The starting design was a 114-residue nanobody (VHH), modelled against a resolvase HTH domain-containing protein from Vagococcus.

Target sequence: MLIGFVRDNTKETALTKVCDVVIEHDEHRSIVDDLVSFVEKYHEHQLILPSNYELKIQLVQLLPVLEKAHDYQIIINFSDKQLFPLMSAEEHFTYLLRLARQEKSVMSHRSKDAITELKEQGKPIGRPTITEDLMQRIKVLYHERGHSIRDVSAICEVSVGTVHKYATGTSSAS

Starting nanobody: QVQLVETGGGLVQPGGSLRLSCTASGFKFYYHNMTWYRQAPGKQRELVAVIDSLGLSANYTDSVRGRFTISRDNTKNMVYLQMNSLKPEDTAVYYCNVLGSDSWGQGTQVTVSS

Backbone model:
């Protein structure tokens, strides 16, 4: 089957014309977590996504989604290939995966440099205390920016369990 | 093996219509942009139309824009070319293909004459 995903179903989309099934985003999850679950659930079918522009996320944020598909040895066919309209679905997926991996590597390098600069300035580096500001930052990163639980955990330097607790408003630790 | 079989050509009067069909096999059809080309006697093969892998976007050479419509059915692995308001200069052998491929089928002859 051709199975599509949409973030907003406020009007008829192009995906409803071409897909057998269209899955709507569960707004109680971040977009990236929901997309990873989408790939996990439907990996035996042909997967179709809107562009990262339509999903309202940066390309590098798609990396967990692209890696999940790659791990299943499948590709994702994006309905809008944007600047690459002449690429086949396989060429386009491979190209996006490589670009996302490269950008992730640059981001990791910058984060290490920032920590080194703080240590050289004598500023304390330590485990942050859970505060109203940190809890709000976790919620913004997860719900508004669409980061995965793991990405928020890495950004905020707190456990995955802590992120889950404050992002969902529940005490469900795994 | 990629296989492409064009059908639906024929003789038609100016102003008439024809619908060409292309049956595709031997590859994952829905991963690929599909094309129609044509070749008139003594001329180079020219691109006529392109449709994206999902059938959501199409483009045409200027001489056929507004008269021809490319479409596809990914459930049947078929590509179509609806040709309306045909002119004698549309006379050619028509070929479907995967975009960027140099493997060609037999084509189908379209002849527009009174």
């Amino acid at each position: 089957m051709l199975i599509g995903f949409v973030r907003d179903n406020t009007k008829e989309t192009a995906l409803t014309k071409v897909c057998d099934v269209v899955i709507e985003h569960d707004e109680h999850r971040s977009i990236v977590d929901d997309l990873v679950s989408f790939v996990e659930k439907y990996h035996e079918h042909q997967l179709i996504l809107p562009s990262n522009y339509e999903l309202k996320i940066q390309l590098v944020q798609l990396l967990p989604v692209l890696e999940k598909a790659h791990d299943y040895q499948i590709i994702i066919n994006f309905s809008d290939k944007q600047l690459f309209p002449l690429m086949s679905a396989e060429e386009h997926f491979t190209y996006l995966l490589r670009l996302a991996r490269q950008e992730k590597s640059v981001m990791s390098h910058r984060s290490k440099d920032a920590i080194t600069e703080l240590k050289e300035q004598g500023k304390p580096i330590g485990r942050p205390t859970i505060t109203e500001d940190l809890m709000q930052r976790i919620k913004v990163l997860y719900h508004e920016r669409g980061h995965s639980i793991r990405d928020v955990s890495a950004i905020c330097e707190v456990s995955v369990g802590t992120v889950h607790k404050y992002a969902t408003g529940t005490s469900s630790a795994s | 093996q990629v296989q492409l079989v064009e059908t639906g050509g024929g003789l038609v009067q100016p102003g008439g219509s024809l619908r060409l069909s292309c049956t595709a096999s031997g590859f994952k059809f829905y991963y690929h942009n599909m094309t129609w080309y044509r070749q008139a006697p003594g001329k180079q093969r020219e691109l006529v139309a392109v449709i994206d892998s999902l059938g959501l976007s199409a483009n045409y050479t200027d001489s056929v824009r507004g008269r021809f419509t490319i479409s596809r059915d990914n459930t049947k692995n078929m590509v179509y070319l609806q040709m309306n308001s045909l002119k004698p200069e549309d006379t050619a052998v028509y070929y479907c293909n995967v975009l960027g491929s140099d493997s060609w089928g037999q084509g189908t002859q379209v002849t527009v004459s009174s």

All three binding loops reached the target (numbering is sequential along each chain, not by an antibody scheme). In CDR1, Tyr30 met target Gln46, Tyr31 lay against Ile75 and Ala89, and Asn33 hydrogen-bonded to the backbone of Pro85. In CDR2, Ser53 bonded to target Asn77, while Leu54 and Leu56 covered a largely nonpolar patch that included Ala14, Val18 and Ile48. Leu99 of CDR3 rested on target Leu86.

Every structure, gain, loss and tie described here was computed rather than measured. Each mutant was made from the best design up to that point, called the working design, and compared with it.

## Mutant 1: p.Asn33His and p.Ser53Phe

Rings replaced two small polar binder residues, Asn33 and Ser53, which had bonded to the target's Pro85 backbone and Asn77, respectively. Predicted affinity decreased sharply relative to the starting design. No reliable binding pose emerged, perhaps because one or both rings crowded the interface, and the pair was discarded.

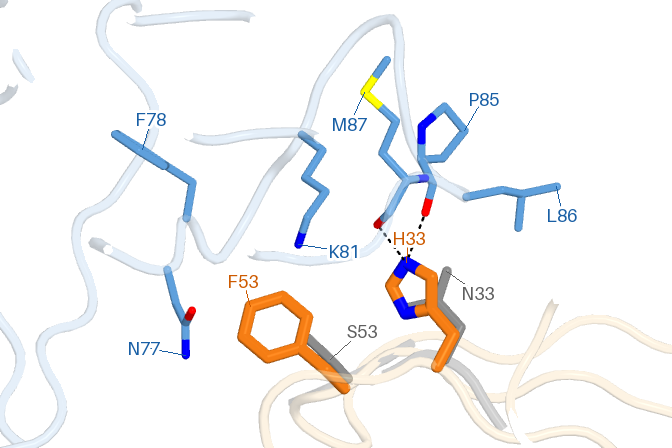
Replacements p.Asn33His and p.Ser53Phe near target Asn77 and Pro85, with old side chains gray, new ones orange and target residues blue. The close-ups each come from a single predicted structure, whose polar contacts are dashed; the text counts only contacts that most of the models share.

## Mutant 2: p.Ser53Asp

Binder Ser53, the partner of target Asn77, became aspartate. Predicted affinity was essentially unaltered, and serine stayed. Asp53 kept the hydrogen bond and added a salt bridge to target Lys81, while binder Tyr31 reached target Glu90. The cost of stripping water from the charges may have offset these gains.

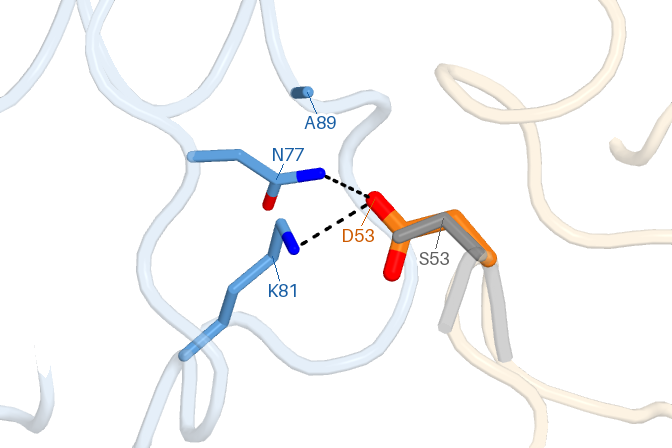
Replacement p.Ser53Asp beside target Asn77 and Lys81.

## Mutant 3: p.Tyr30Ile

Isoleucine replaced binder Tyr30, which had both leaned on and hydrogen-bonded to target Gln46. The computed strength of binding grew, and this mutant became the working design. Ile30 touched target Leu2 and made a backbone hydrogen bond to Asn77; binder Tyr31 and Leu54 gained contact with target Glu90 and Val18, respectively. The smaller side chain probably let the loop settle closer.

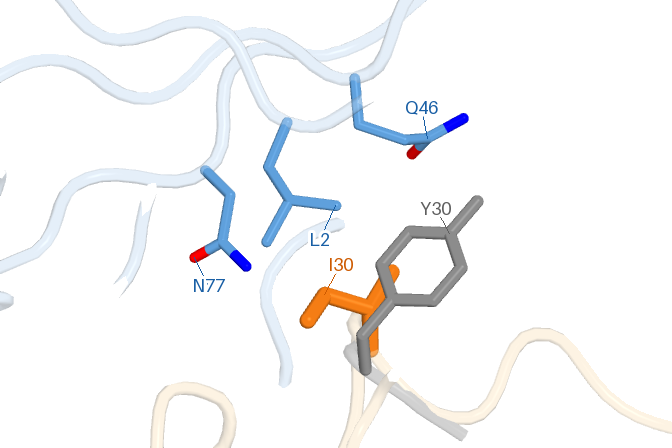
Replacement p.Tyr30Ile among target Leu2, Gln46 and Asn77.

## Mutant 4: p.Ser53Asn and p.Leu56Arg

Binder Ser53 had bonded to target Asn77, and Leu56 had covered target Ala14 and Val18. Grafting asparagine and arginine onto these positions greatly loosened the modelled grip, so neither was kept. The nanobody could not be placed with confidence. A charge against the nonpolar patch was a plausible cause, although the two effects were not separated.

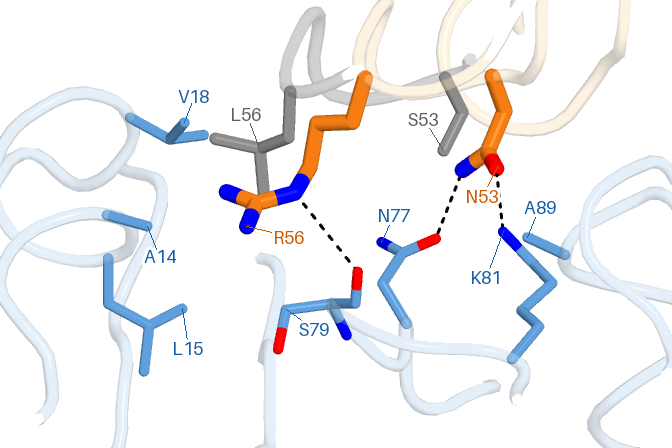
Replacements p.Ser53Asn and p.Leu56Arg with target Ala14, Val18 and Asn77.

## Mutant 5: p.Leu54Asn

Binder Leu54, nestled against target Val18, Ile48 and Ser79, became the similarly sized but polar asparagine. The predicted outcome was a loss of affinity, and leucine remained. Asn54 instead touched target Asn77 and bonded to the Phe78 backbone. Binder Asn33 gained hydrogen bonds to target Lys81 and the Leu86 and Met87 backbone, while Tyr31 left target Glu90. The added polar bonds apparently could not repay the lost nonpolar packing.

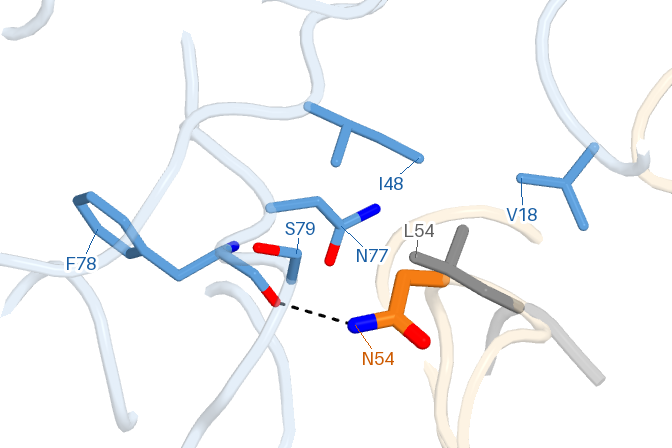
Replacement p.Leu54Asn near target Val18, Ile48 and Phe78.

## Mutant 6: p.Ser53Arg

Arginine took the place of binder Ser53, opposite target Asn77. The computed interface was likely worse than that of the working design, which stood. Yet Arg53 held the Asn77 bond, added others to the target backbone at Phe78 and Met87, and lay along Ser88 and Ala89. Confining a long, positive side chain near target Lys81 may have cost more than those contacts returned.

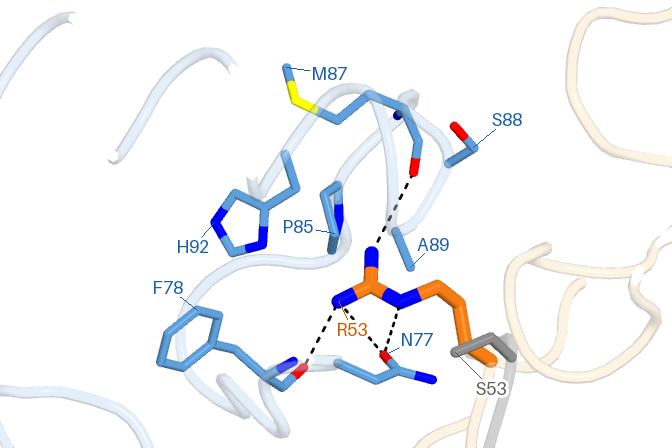
Replacement p.Ser53Arg with target Asn77, Phe78, Met87, Ser88 and Ala89.

## Mutant 7: p.Lys28Gly

Binder Lys28, which only grazed target Gln46, became glycine. Predicted affinity fell far below that of the working design, and lysine was retained. No dependable pose was found. So marginal a contact did not explain the loss; glycine may have made CDR1 too flexible to hold its shape.

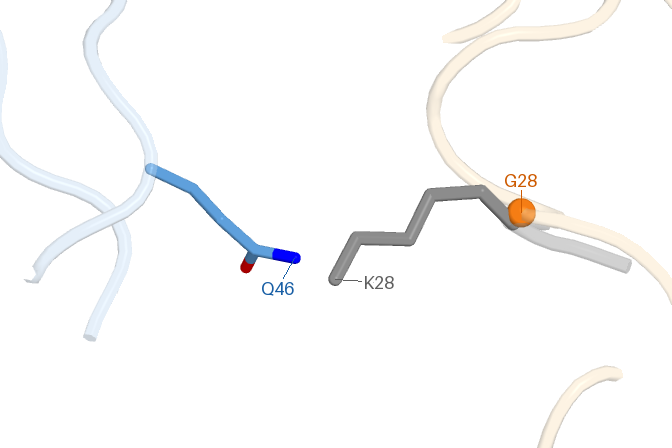
Replacement p.Lys28Gly beside target Gln46.

## Mutant 8: p.Ser53Asp and p.Asp102Gly

Aspartate again replaced binder Ser53 at target Asn77, now together with glycine for CDR3 Asp102, which had no lasting target contact. Predicted affinity improved, and both entered the working design. Asp53 bonded to Asn77 and paired with target Lys81, Gly102 made no consistent contact, and binder Ile30 lost its backbone bond to Asn77. Aspartate alone had been neutral in the starting design, so the gain might have depended on Gly102, on the presence of Ile30, or on the combination.

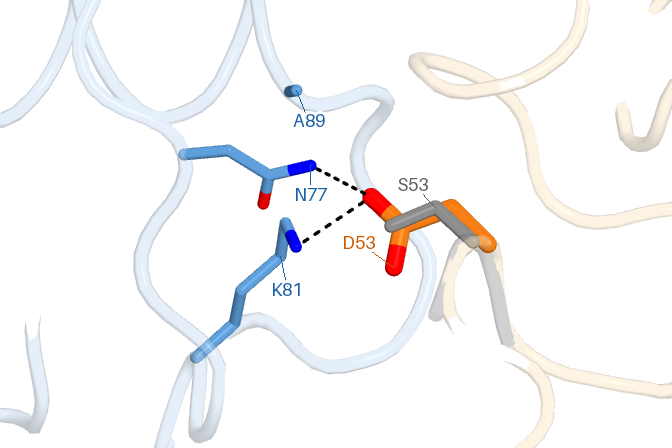
Replacement p.Ser53Asp with target Asn77, Lys81 and Ala89.

## Mutant 9: p.Tyr31Pro and p.Leu54Gln

Proline replaced binder Tyr31, which had touched target Ile75, Ala89 and Glu90 and bonded backbone to backbone with Ala89. Glutamine replaced Leu54, which had met target Ile48 and Ser79. The expected strength of binding shrank drastically, and both were dropped. No trustworthy pose remained. Proline lacks a backbone amide hydrogen and glutamine is polar, so either could have disrupted its site.

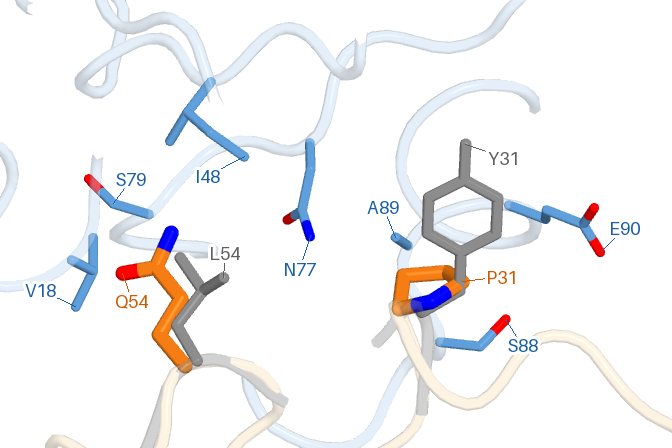
Replacements p.Tyr31Pro and p.Leu54Gln, laid onto the earlier design's pose, near target Ile48, Ser79 and Ala89.

## Mutant 10: p.Asp52Ser and p.Leu54Val

Binder Asp52 had no regular partner, whereas Leu54 rested on target Ile48 and Ser79. Introducing serine and valine, respectively, tightened the predicted grip, and both were carried forward. Val54 kept the leucine's contacts and added target Asn77; Ser52 stayed unengaged. Binder Ile30 shifted from target Leu2 to Gln46 and regained its backbone bond to Asn77, Asp53 gave up its own Asn77 bond, and Asn33 bonded to target Lys81. A more compact nonpolar residue, the removal of a charge, or both may have eased the fit.

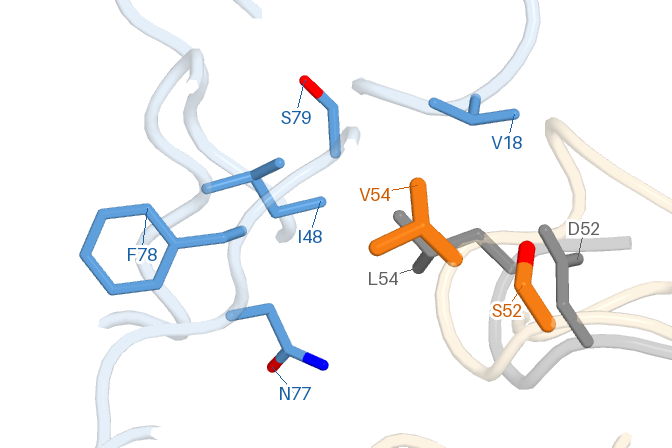
Replacements p.Asp52Ser and p.Leu54Val with target Ile48, Asn77 and Ser79.

## Mutant 11: p.Asp53Asn

Binder Asp53, salt-bridged to target Lys81, became its neutral amide. A loss of affinity was predicted, so aspartate stayed. Asn53 hydrogen-bonded to target Asn77 and Lys81, but binder Ile30 and Val54 both lost their hold on Asn77. Since serine had earlier matched aspartate, the disturbed neighbours may have mattered alongside the missing charge.

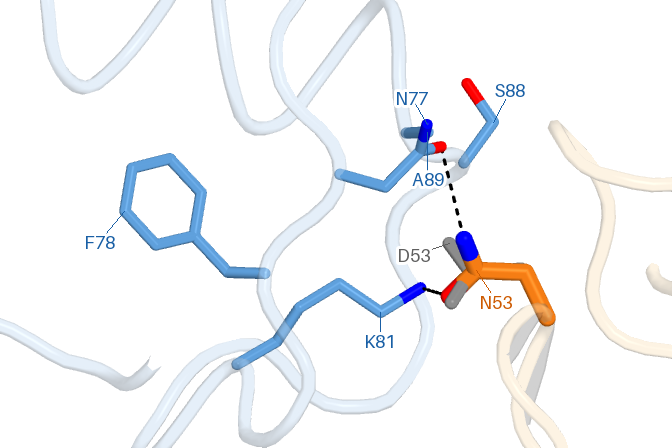
Replacement p.Asp53Asn beside target Asn77 and Lys81.

## Mutant 12: p.Leu56Gly

Glycine removed the side chain with which binder Leu56 had covered target Ala14 and Val18. The modelled interface was likely far worse than that of the working design, and the mutant was set aside. It had no convincing pose, suggesting that leucine anchored CDR2 on the target helix, though added flexibility could also have contributed.

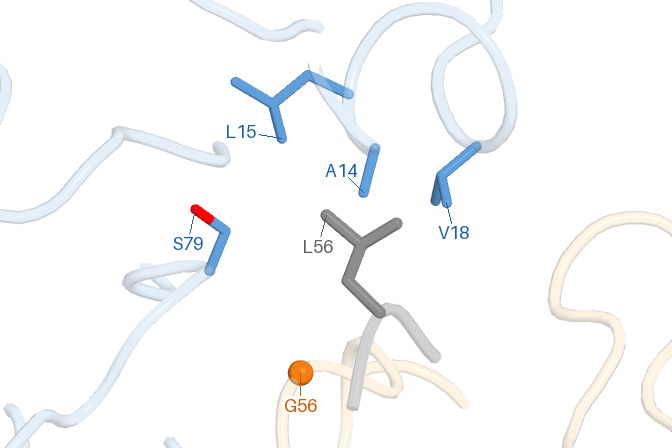
Replacement p.Leu56Gly opposite target Ala14, Leu15 and Val18.

## Mutant 13: p.Asn33Pro and p.Leu99Ile

Proline replaced binder Asn33, which had bonded to target Lys81 and the Pro85 and Leu86 backbone, and isoleucine replaced Leu99 on target Leu86. Computed affinity decreased, leaving the working design unchanged. Pro33 lay against target Leu86 and Met87 without hydrogen bonds, and Ile99 still met Leu86. Binder Tyr31, His32 and Asp53 gained contacts, but Ile30 left target Gln46, and Val54 left target Ile48 and Asn77. The lost bonds and packing probably outweighed the gains, though neither replacement was tested alone.

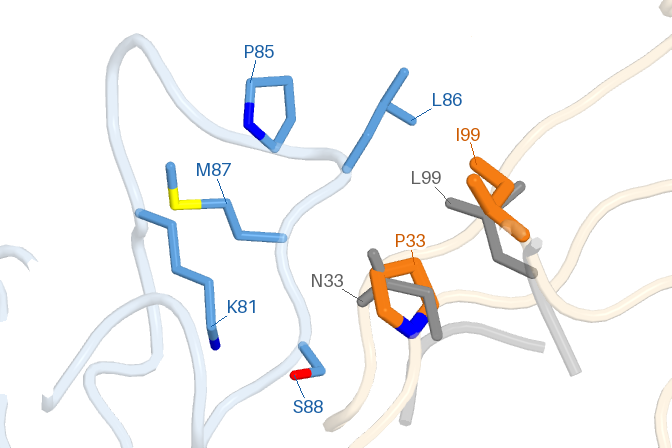
Replacements p.Asn33Pro and p.Leu99Ile along target Pro85, Leu86 and Met87.

## Mutant 14: p.Tyr31Ile and p.Leu56Ile

Isoleucine replaced both binder Tyr31, which had lain on target Ile75 and Ala89, and Leu56, which had covered target Ala14 and Val18. Predicted affinity was severely compromised, and the pair was rejected. With no credible pose to inspect, the cause stayed uncertain, but shape apparently mattered beyond nonpolar character at one or both sites.

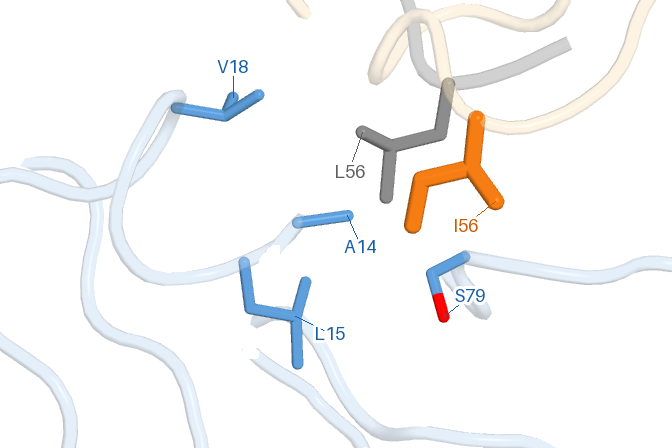
Replacement p.Leu56Ile near target Ala14, Leu15 and Val18.

## Mutant 15: p.Asn33Tyr and p.Leu56Asn

Binder Asn33, bonded to target Lys81, Pro85 and Leu86, became tyrosine, while Leu56, on target Ala14 and Val18, became asparagine. The modelled strength of binding shrank steeply, and neither was adopted. The complex had no well-defined arrangement. Excess bulk at position 33 or polarity at position 56 could each have been responsible.

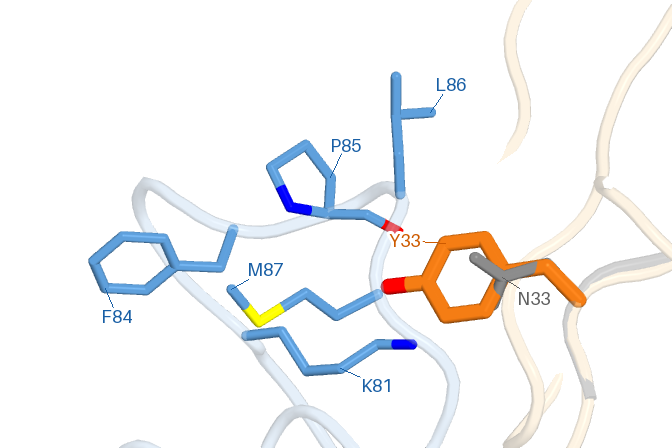
Replacement p.Asn33Tyr, laid onto the earlier design's pose, near target Lys81, Pro85 and Leu86.

## The resulting design

Mutant 10 was the best overall, carrying p.Tyr30Ile, p.Asp52Ser, p.Ser53Asp, p.Leu54Val and p.Asp102Gly. It was predicted to bind far better than the starting design, with moderate confidence in the modelled interface.

Final nanobody: QVQLVETGGGLVQPGGSLRLSCTASGFKFIYHNMTWYRQAPGKQRELVAVISDVGLSANYTDSVRGRFTISRDNTKNMVYLQMNSLKPEDTAVYYCNVLGSGSWGQGTQVTVSS

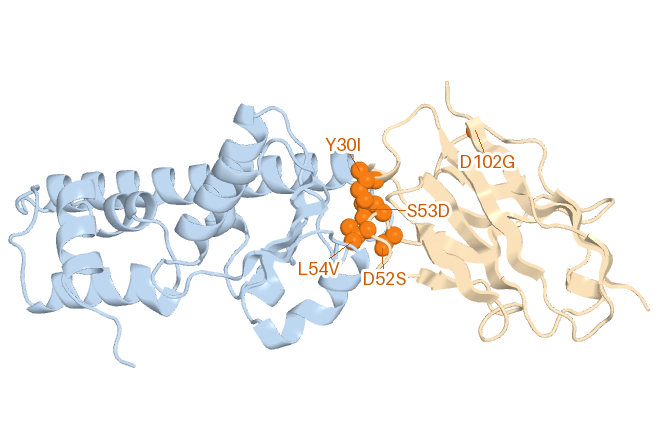
The whole final complex, with the target pale blue, the binder pale orange and side chains that differ from the start as orange spheres.

The predictions favored nonpolar anchors beside compact polar residues. In CDR2, that meant Leu56 on target Ala14 and Val18, a nonpolar residue such as Val54 on target Ile48, and Asp53 facing target Lys81. In CDR1, they favored isoleucine over tyrosine at position 30, and retained Tyr31 on target Ile75 and Ala89 and Asn33 along the target's Pro85 and Leu86 backbone. Binder Leu99 also stayed on Leu86, although positions 31, 33 and 99 were only changed in double mutants. Ser52 and Gly102 accompanied gains without proven roles of their own.

The predictions disfavored glycine at binder positions 28 and 56, arginine or asparagine at 53, and asparagine at 54, as well as every pair that disturbed Tyr31, Asn33 or Leu56. Extra hydrogen bonds were a poor guide to predicted affinity, particularly when they came at the expense of nonpolar packing.